# Side-chain swaps in a nanobody against Imm1

A loop proline stood out in the binding site on Immunity protein Imm1 from Bacillota, presenting a rigid, nonpolar ring just after a run of mostly small residues. The rest of the site combined aromatic side chains with scattered charges.

Target sequence: MLMHVVSNQGEFDCRSKDEIETIIRQSTQIPYDDIWLSGEYEYPCLTITLNGADACLHYFLNGDGDFWQSVGTCERVVSFVSGNGAPDFTPENAVITLDQAIQCMRLFFDTLQRPDCIAWRSM

Starting nanobody (VHH): EVQLVESGGGLVQPGRSLTLSCAASGFLIIIWGAGWYRQAPGKQRELVAAIRFNYLTYADSVKGRFTISRDNAKNSIYLQMNSLRPEDTALYYCAAYDLRRGTWYWGQGTQVTVSS

Predicted starting complex, target first:
């Protein structure tokens, strides 16, 4: 599968999960990132917002506004930068680990479905 | 085709209210966020208010007087402007950043003039 990836590092067309994992891990070394992943079509898409190794994820099923936010597994209170003039945010109970975010990416790559390795909150 | 269409500007007296509307087509504002920006003559364009997901931000100069809102079904944002002052006079733009294309989208702007 070819996956389109947009990040503050650039735009990439990735053919493997390992390529995407490398991008995500590299993005922990920049001040912030808002990584967007999709297959052939604009939807479904998975976004990974990073502040270092802390992540907040969103899954967008379609263009009708159906989306979900990750439910946290750590106690950290983390502020995330959106960039581009959009509001920064400090979500309640939404922060997951880098390893969980990568696992979600790998499941999304294989299925384009909302990854079931974490809990999600409908928004 | 991506479009942002503003409406609601006009000439009003100080202390009055206006509501600006912005309808977006060709992309979803909920994913990237959208906002209102303004540019007064001789000044740099500045953020007024923005919304992404369920999170909002406001410029300090408008807090308590202006309210941004979003209607996801209409893919639209609104700016309710109360207690308008002469210093709010500016060309108001609706804008969004499409991270997927690396591109800002801007409306044409709608003029708000506050004077006696």
């Amino acid at each position: 599968m070819l996956m389109h990836v947009v990040s503050n590092q650039g735009e990439f067309d990735c053919r493997s999960k390992d390529e995407i994992e490398t991008i995500i891990r590299q993005s922990t070394q920049i001040p912030y990132d808002d990584i967007w992943l999709s297959g052939e079509y604009e939807y479904p898409c998975l976004t990974i917002t990073l502040n270092g190794a802390d992540a907040c994820l969103h899954y967008f099923l379609n263009g009708d506004g159906d989306f979900w936010q990750s439910v946290g597994t750590c106690e950290r209170v983390v502020s995330f930068v959106s960039g581009n003039g959009a509001p920064d945010f400090t979500p309640e109970n939404a922060v997951i680990t880098l390893d969980q975010a990568i696992q979600c990416m790998r499941l999304f790559f294989d299925t384009l479905q909302r990854p079931d390795c974490i809990a999600w909150r409908s928004m | 085709e991506v479009q942002l269409v503003e409406s609601g500007g006009g000439l009003v007296q100080p202390g009055r209210s206006l509501t600006l509307s912005c309808a977006a087509s060709g992309f979803l504002i909920i994913i990237w966020g959208a906002g209102w920006y303004r540019q007064a003559p001789g000044k740099q364009r500045e953020l007024v208010a923005a919304i992404r997901f369920n999170y909002l931000t406001y410029a300090d100069s408008v807090k308590g007087r202006f309210t941004i809102s979003r209607d996801n079904a209409k893919n639209s944002i609104y700016l309710q402007m109360n207690s308008l002052r002469p210093e709010d006079t500016a060309l108001y733009y609706c804008a969004a950043y499409d991270l997927r294309r690396g591109t800002w989208y801007w409306g044409q702007g709608t003029q708000v003039t506050v004077s006696s």

All structures and outcomes here were computed, and none was measured experimentally. Numbering runs sequentially along each chain and follows no antibody scheme.

In the starting model, that proline, target P87, lay against binder A50, R52 and T57 in CDR2. The binder's CDR1 and CDR2 shared an aromatic patch around target F60 and F67, while CDR3 reached target E42 and N84. Each variant was compared with the parent sequence, meaning the best design up to that point.

## 1. L56V and L99V

Pairing L56V in CDR2 with L99V in CDR3 was computed to be neutral. Binder position 56 only grazed target P87 with either side chain. L99 had brushed target V6 and D34, whereas the shorter valine rested against target W36. That contact brought no evident net gain, and the parent sequence was kept.

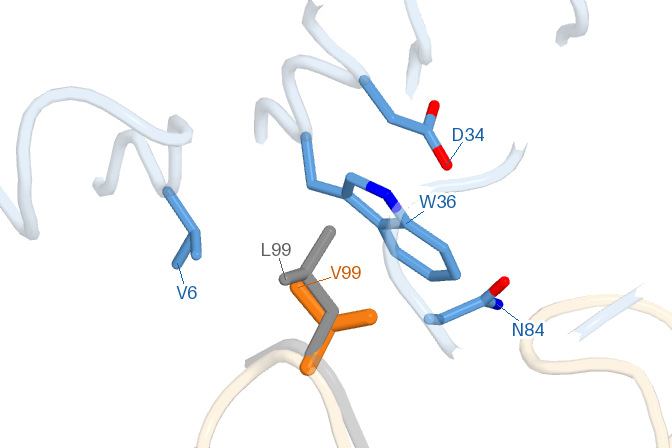
L99V near target V6, D34, W36 and N84, with the old side chain in gray, the new one in orange and target residues in blue. Here and below, any dashes link polar atoms that lie close in one sampled model; the discussion ignores those that don't recur across predictions.

## 2. I31L

The CDR1 swap I31L was computed to be unfavorable. Isoleucine had nestled against target Y43 and F60, but the leucine variant could not be placed reliably. Because the two side chains are isomers, branching may have mattered in this sequence background. I31 stayed.

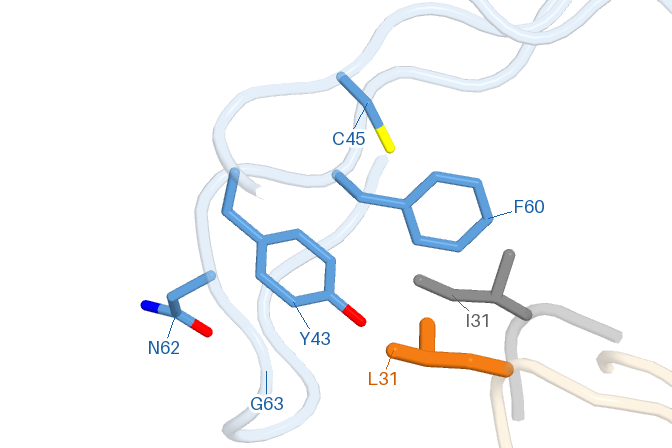
I31L beside target Y43, F60 and G63.

## 3. R52H

For R52H in CDR2, the computed effect was unfavorable. Arginine had formed a salt bridge with target D34, hydrogen-bonded to S82 and lain along S82 and P87. No dependable binding geometry emerged for the variant, which was dropped. Histidine, shorter and mostly uncharged, probably could not span the same partners.

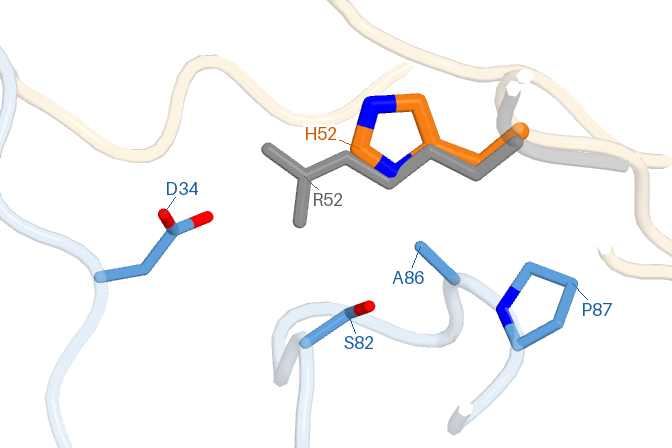
R52H overlaid on the parent's pose, with target D34, S82, A86 and P87.

## 4. R52Y

R52Y, at the same position, was also computed to be unfavorable, and its placement was uncertain. Tyrosine offers a broad ring and a hydroxyl but no positive charge for target D34. Both results suggested that a ring was a poor substitute for arginine's flexible reach and hydrogen-bonding tip, and R52 remained.

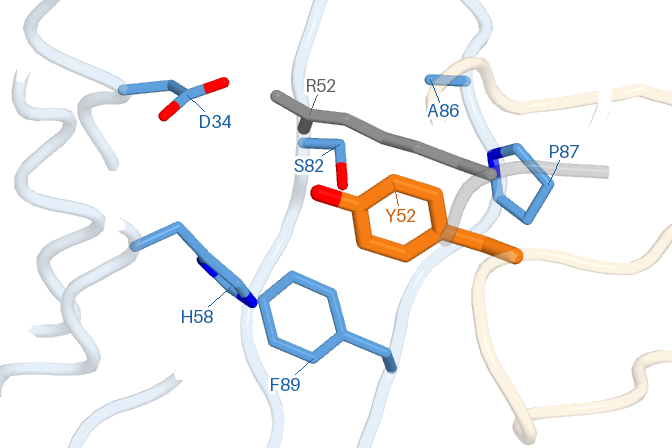
R52Y among target D34, H58, S82, P87 and F89.

## 5. I51V and R100L

The variant carrying I51V in CDR2 and R100L in CDR3 was computed to be unfavorable and was set aside. Binder I51 had only skimmed target P87, while R100 had leaned on target E42. Losing a positive charge beside that glutamate was a plausible cost, but the new arrangement was unresolved and neither swap was tested alone.

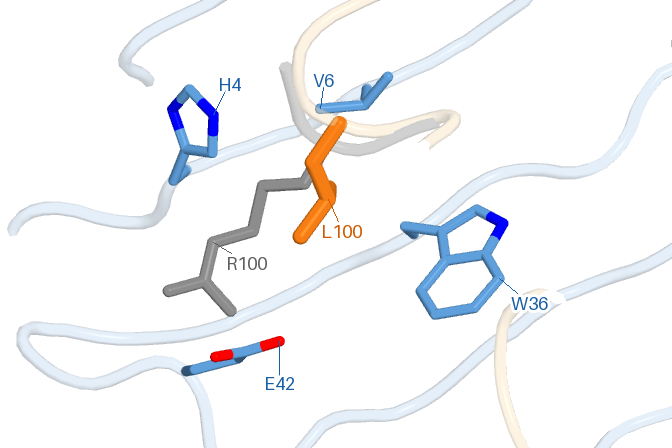
R100L with target H4, V6, W36 and E42.

## 6. Y55L

An unfavorable effect was computed for Y55L in CDR2, so the parent sequence stood. The tyrosine ring had covered target F89 and P91, and the variant had no trustworthy pose. Leucine is hydrophobic enough for such partners, which suggested a problem of shape, although no contacts were available to confirm it.

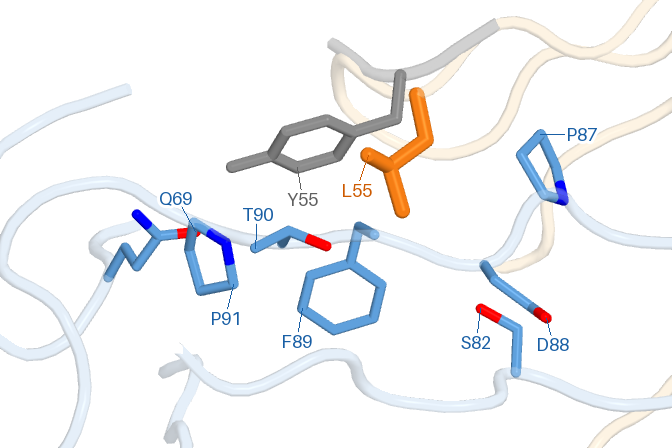
Y55L superimposed on the parent's pose, near target Q69, F89, T90 and P91.

## 7. G33L

G33L in CDR1 was computed to be favorable, and this variant became the parent sequence. Glycine had made no lasting contact, whereas leucine reached target A86 and P87, probably filling space beside these nonpolar loop residues.

The surrounding interface shifted too. In the binder's framework, Y37 gained a hydrogen bond to the backbone of target G85, and L47 settled against P87. Binder R52 moved its packing from target P87 to F89, while binder W32 and W104 stopped packing against target W36 and N84, respectively. One added side chain appeared to have reseated the nanobody around the loop.

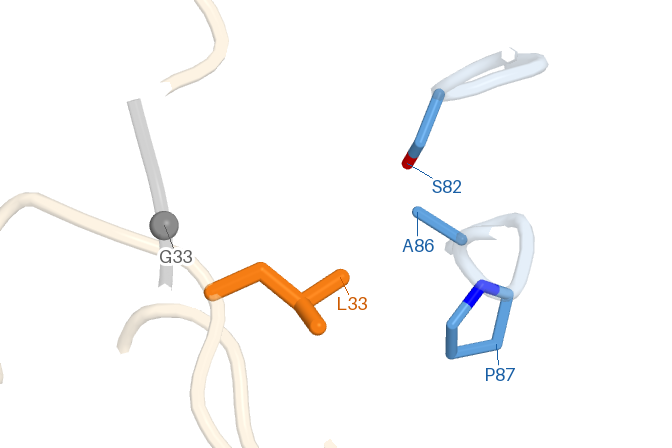
G33L next to target S82, A86 and P87.

## 8. N54D and W104L

Together, N54D in CDR2 and W104L in CDR3 were computed to be strongly unfavorable, and the variant was discarded. N54 had scarcely met target R121 and M123, and aspartate formed a salt bridge with R121. However, W104 had hydrogen-bonded to the backbone of target N84 and rested on A86, and leucine held no steady contact.

Binder Y37, Y97 and G102 also lost their contacts with target G85, A86 and N84, respectively. This wider release of the loop pointed to the missing indole as the likelier cause, though the swaps were not separated.

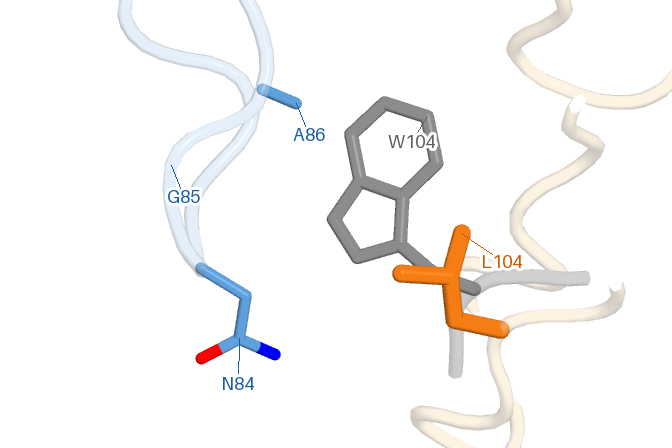
W104L alongside target N84, G85 and A86.

## 9. T57R

The computed effect of T57R in CDR2 was strongly unfavorable. Threonine had sat against target P87, and the variant found no convincing position on the target. A long, charged side chain may have been hard to accommodate beside a proline already contacted by binder L33 and L47. T57 was retained.

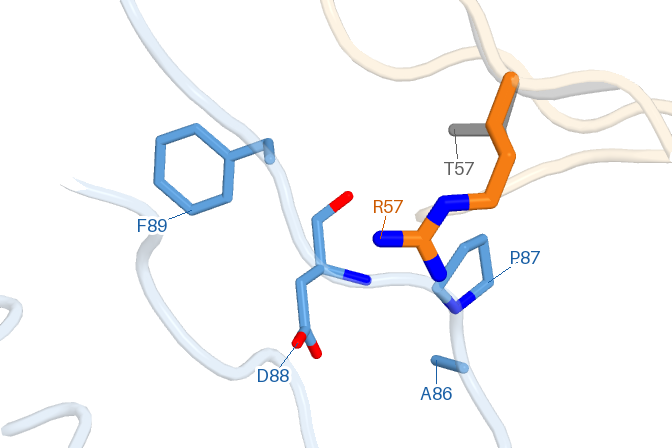
T57R laid over the parent's pose, with target A86, P87, D88 and F89.

## 10. I31L and R100T

Combining I31L in CDR1 with R100T in CDR3 was computed to be strongly unfavorable. In the parent sequence, I31 touched target F60 and G63. R100 now lay against target W36, hydrogen-bonded to S38 and the E42 backbone, and formed a salt bridge with E42.

Threonine lacks the length and charge for that network. Still, the variant's pose was unreliable and I31L had been unfavorable before, so either swap could have contributed. The pair was not kept.

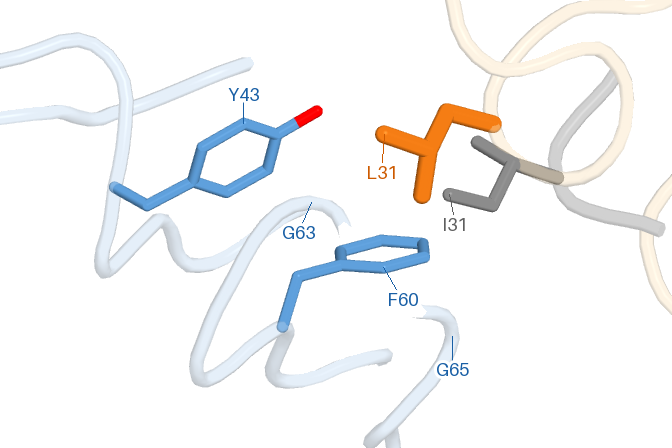
I31L near target Y43, F60, G63 and G65.

## 11. L28F

L28F in CDR1 was computed to be neutral, leaving the parent sequence unchanged. Leucine and phenylalanine both lay against target G63 and D64. This glycine and aspartate stretch presumably offered little extra nonpolar surface for a larger ring to cover.

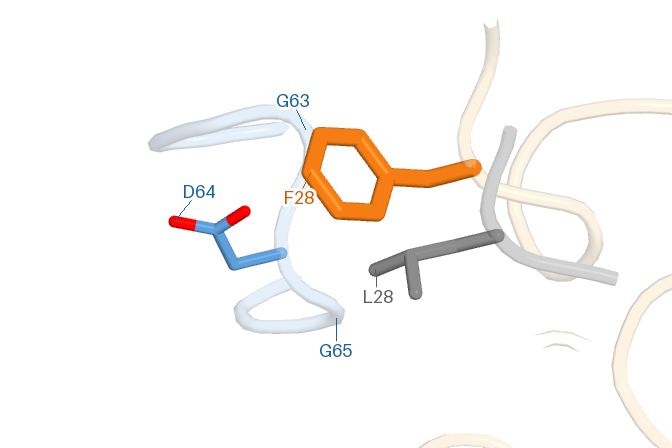
L28F beside target G63, D64 and G65.

## 12. F53Y and Y55V

The CDR2 swaps F53Y and Y55V were jointly computed to be favorable, and both entered the parent sequence. Y53 kept phenylalanine's contacts with target H58, F60 and F67 and also reached F89. V55 gave up tyrosine's hydrogen bond and packing with target Q69, retained F89 and P91, and added T90. Elsewhere, binder L33 lost touch with target A86.

Compact, beta-branched valine may have fitted this loop in a way that leucine in variant 6 did not. The background had changed, however, and neither swap could be credited alone.

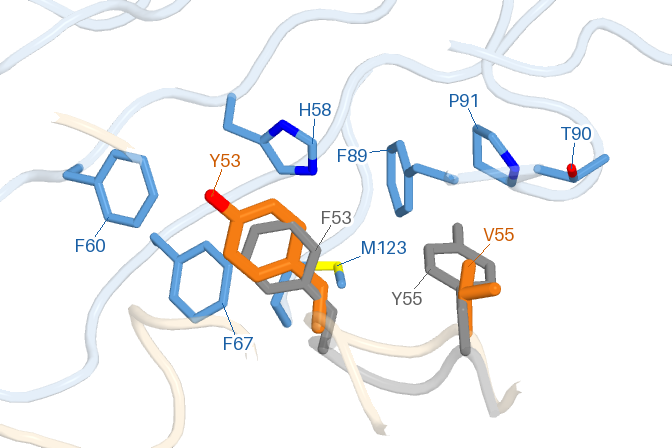
F53Y and Y55V with target H58, F60, F67, F89, T90 and P91.

## 13. I31L and N54D

A favorable effect was computed for I31L in CDR1 together with N54D in CDR2, and both were carried forward. L31 kept target F60 and G63 and extended to F67. D54 traded asparagine's hydrogen bond to target Q69 and contact with M123 for a salt bridge with R121. Binder R100 gained packing against target E42, while binder R52 lost its salt bridge with D34.

Both swaps had previously appeared in unfavorable variants. The new charge pair may have outweighed a cost at position 31, or the altered CDR2 may have suited leucine better, since binder Y53 touched the same aromatic patch.

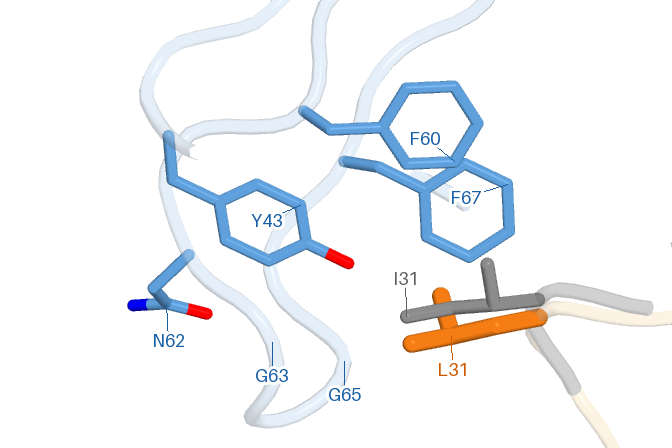
I31L among target Y43, F60, G63 and F67.

## 14. T57Y and R100W

With T57Y in CDR2 and R100W in CDR3, the variant was computed to be strongly unfavorable and was not adopted. Its binding geometry remained undefined. Tryptophan could not have reproduced arginine's salt bridge with target E42, and it probably disturbed the hydrogen bonds to S38 and the E42 backbone. Tyrosine also added bulk where threonine had met target P87, so the blame could not be divided.

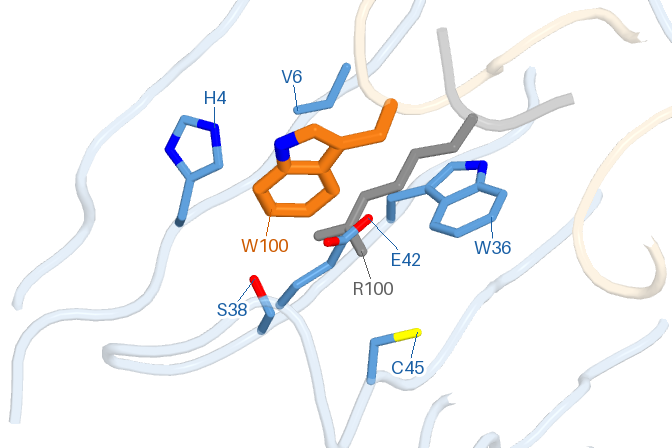
R100W near target W36, S38, E42 and C45.

## 15. L33P and T57Y

L33P in CDR1 plus T57Y in CDR2 was computed to be strongly unfavorable, and the parent sequence held. P33 touched target A86 in place of P87, while Y57 stayed on P87 as threonine had. Binder L31 left target G63 and F67 and picked up W36, and binder L28 slid from target D64 to G63.

Binder R52 regained its salt bridge with target D34, which did not rescue the variant. Proline's constrained backbone may have distorted CDR1, though crowding by tyrosine was also possible.

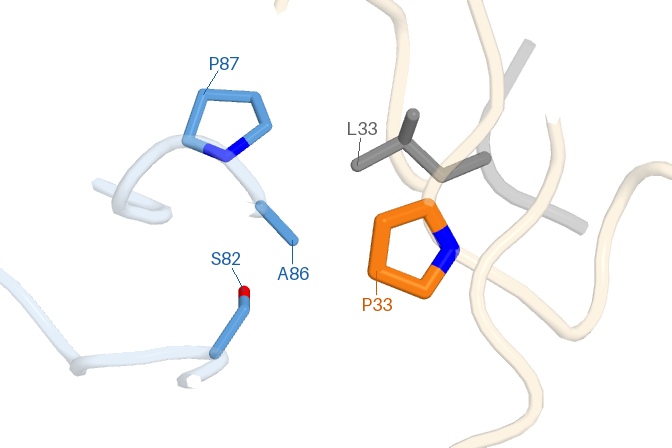
L33P beside target S82, A86 and P87.

## 16. I30Y and Y97N

For I30Y in CDR1 with Y97N in CDR3, the computed effect was strongly unfavorable, and neither swap was kept. I30 had rested on target F67, and Y97 had covered target N84 and A86. The variant could not be positioned with confidence. Tyrosine may have crowded the aromatic patch, or asparagine may have been too small to cover the loop.

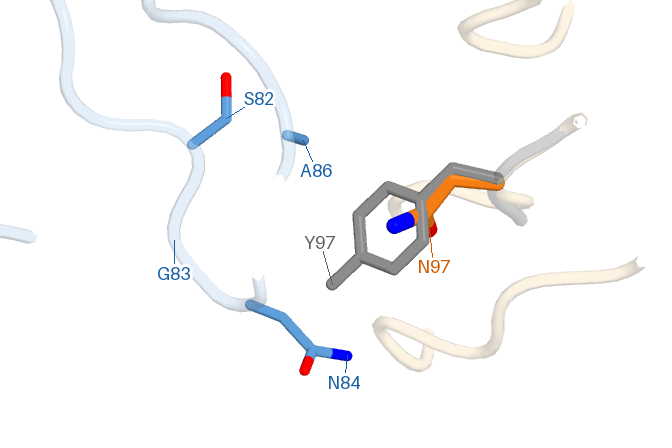
Y97N overlaid on the parent's pose, with target S82, G83, N84 and A86.

## The resulting design

Variant 13 was the best overall, carrying I31L, G33L, F53Y, N54D and Y55V. It was computed to be far more favorable than the start, and its interface was predicted with confidence.

Final sequence: EVQLVESGGGLVQPGRSLTLSCAASGFLIILWLAGWYRQAPGKQRELVAAIRYDVLTYADSVKGRFTISRDNAKNSIYLQMNSLRPEDTALYYCAAYDLRRGTWYWGQGTQVTVSS

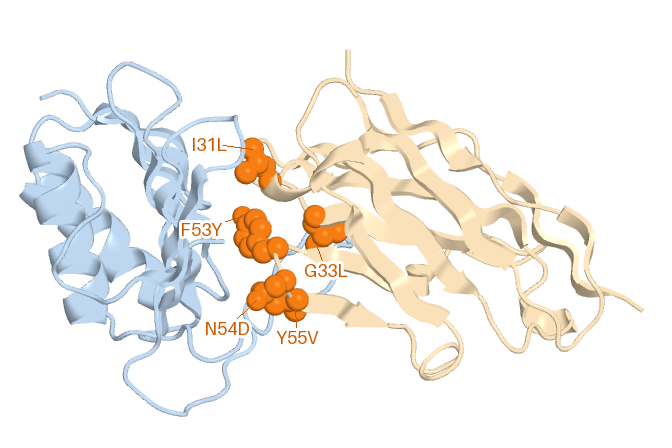
The whole final complex, with the target in pale blue, the binder in pale orange and side chains that differ from the start as orange spheres.

## What Imm1 wants from a binder

The predictions favored nonpolar cover for target P87, supplied by binder L33, L47 and a compact T57. Leucine at 33 was the only gain traced to a single swap. Beside it, binder Y37, G102 and W104 hydrogen-bonded to target G85 or N84, and the rings of Y97 and W104 covered A86.

On the target's aromatic patch, the preferred design placed aliphatic side chains at binder positions 30 and 31 and an aromatic one at 53, with valine at 55 against target F89, T90 and P91. Its charges were complementary, with binder D54 facing target R121, and binder R100 and R101 facing E42. Arginine was also preferred at binder position 52, where it met target S82 and F89 even without the D34 salt bridge. Support for the swaps at 31, 53, 54 and 55 came only from pairs.

The predictions argued against histidine or tyrosine at binder position 52, leucine at 55 and arginine at 57. Paired swaps also cast doubt on proline at 33, tyrosine at 30 or 57, and replacing Y97, R100 or W104. Extra bulk at 28 brought no predicted benefit, and leucine at 31 was favored only in the company of other changes.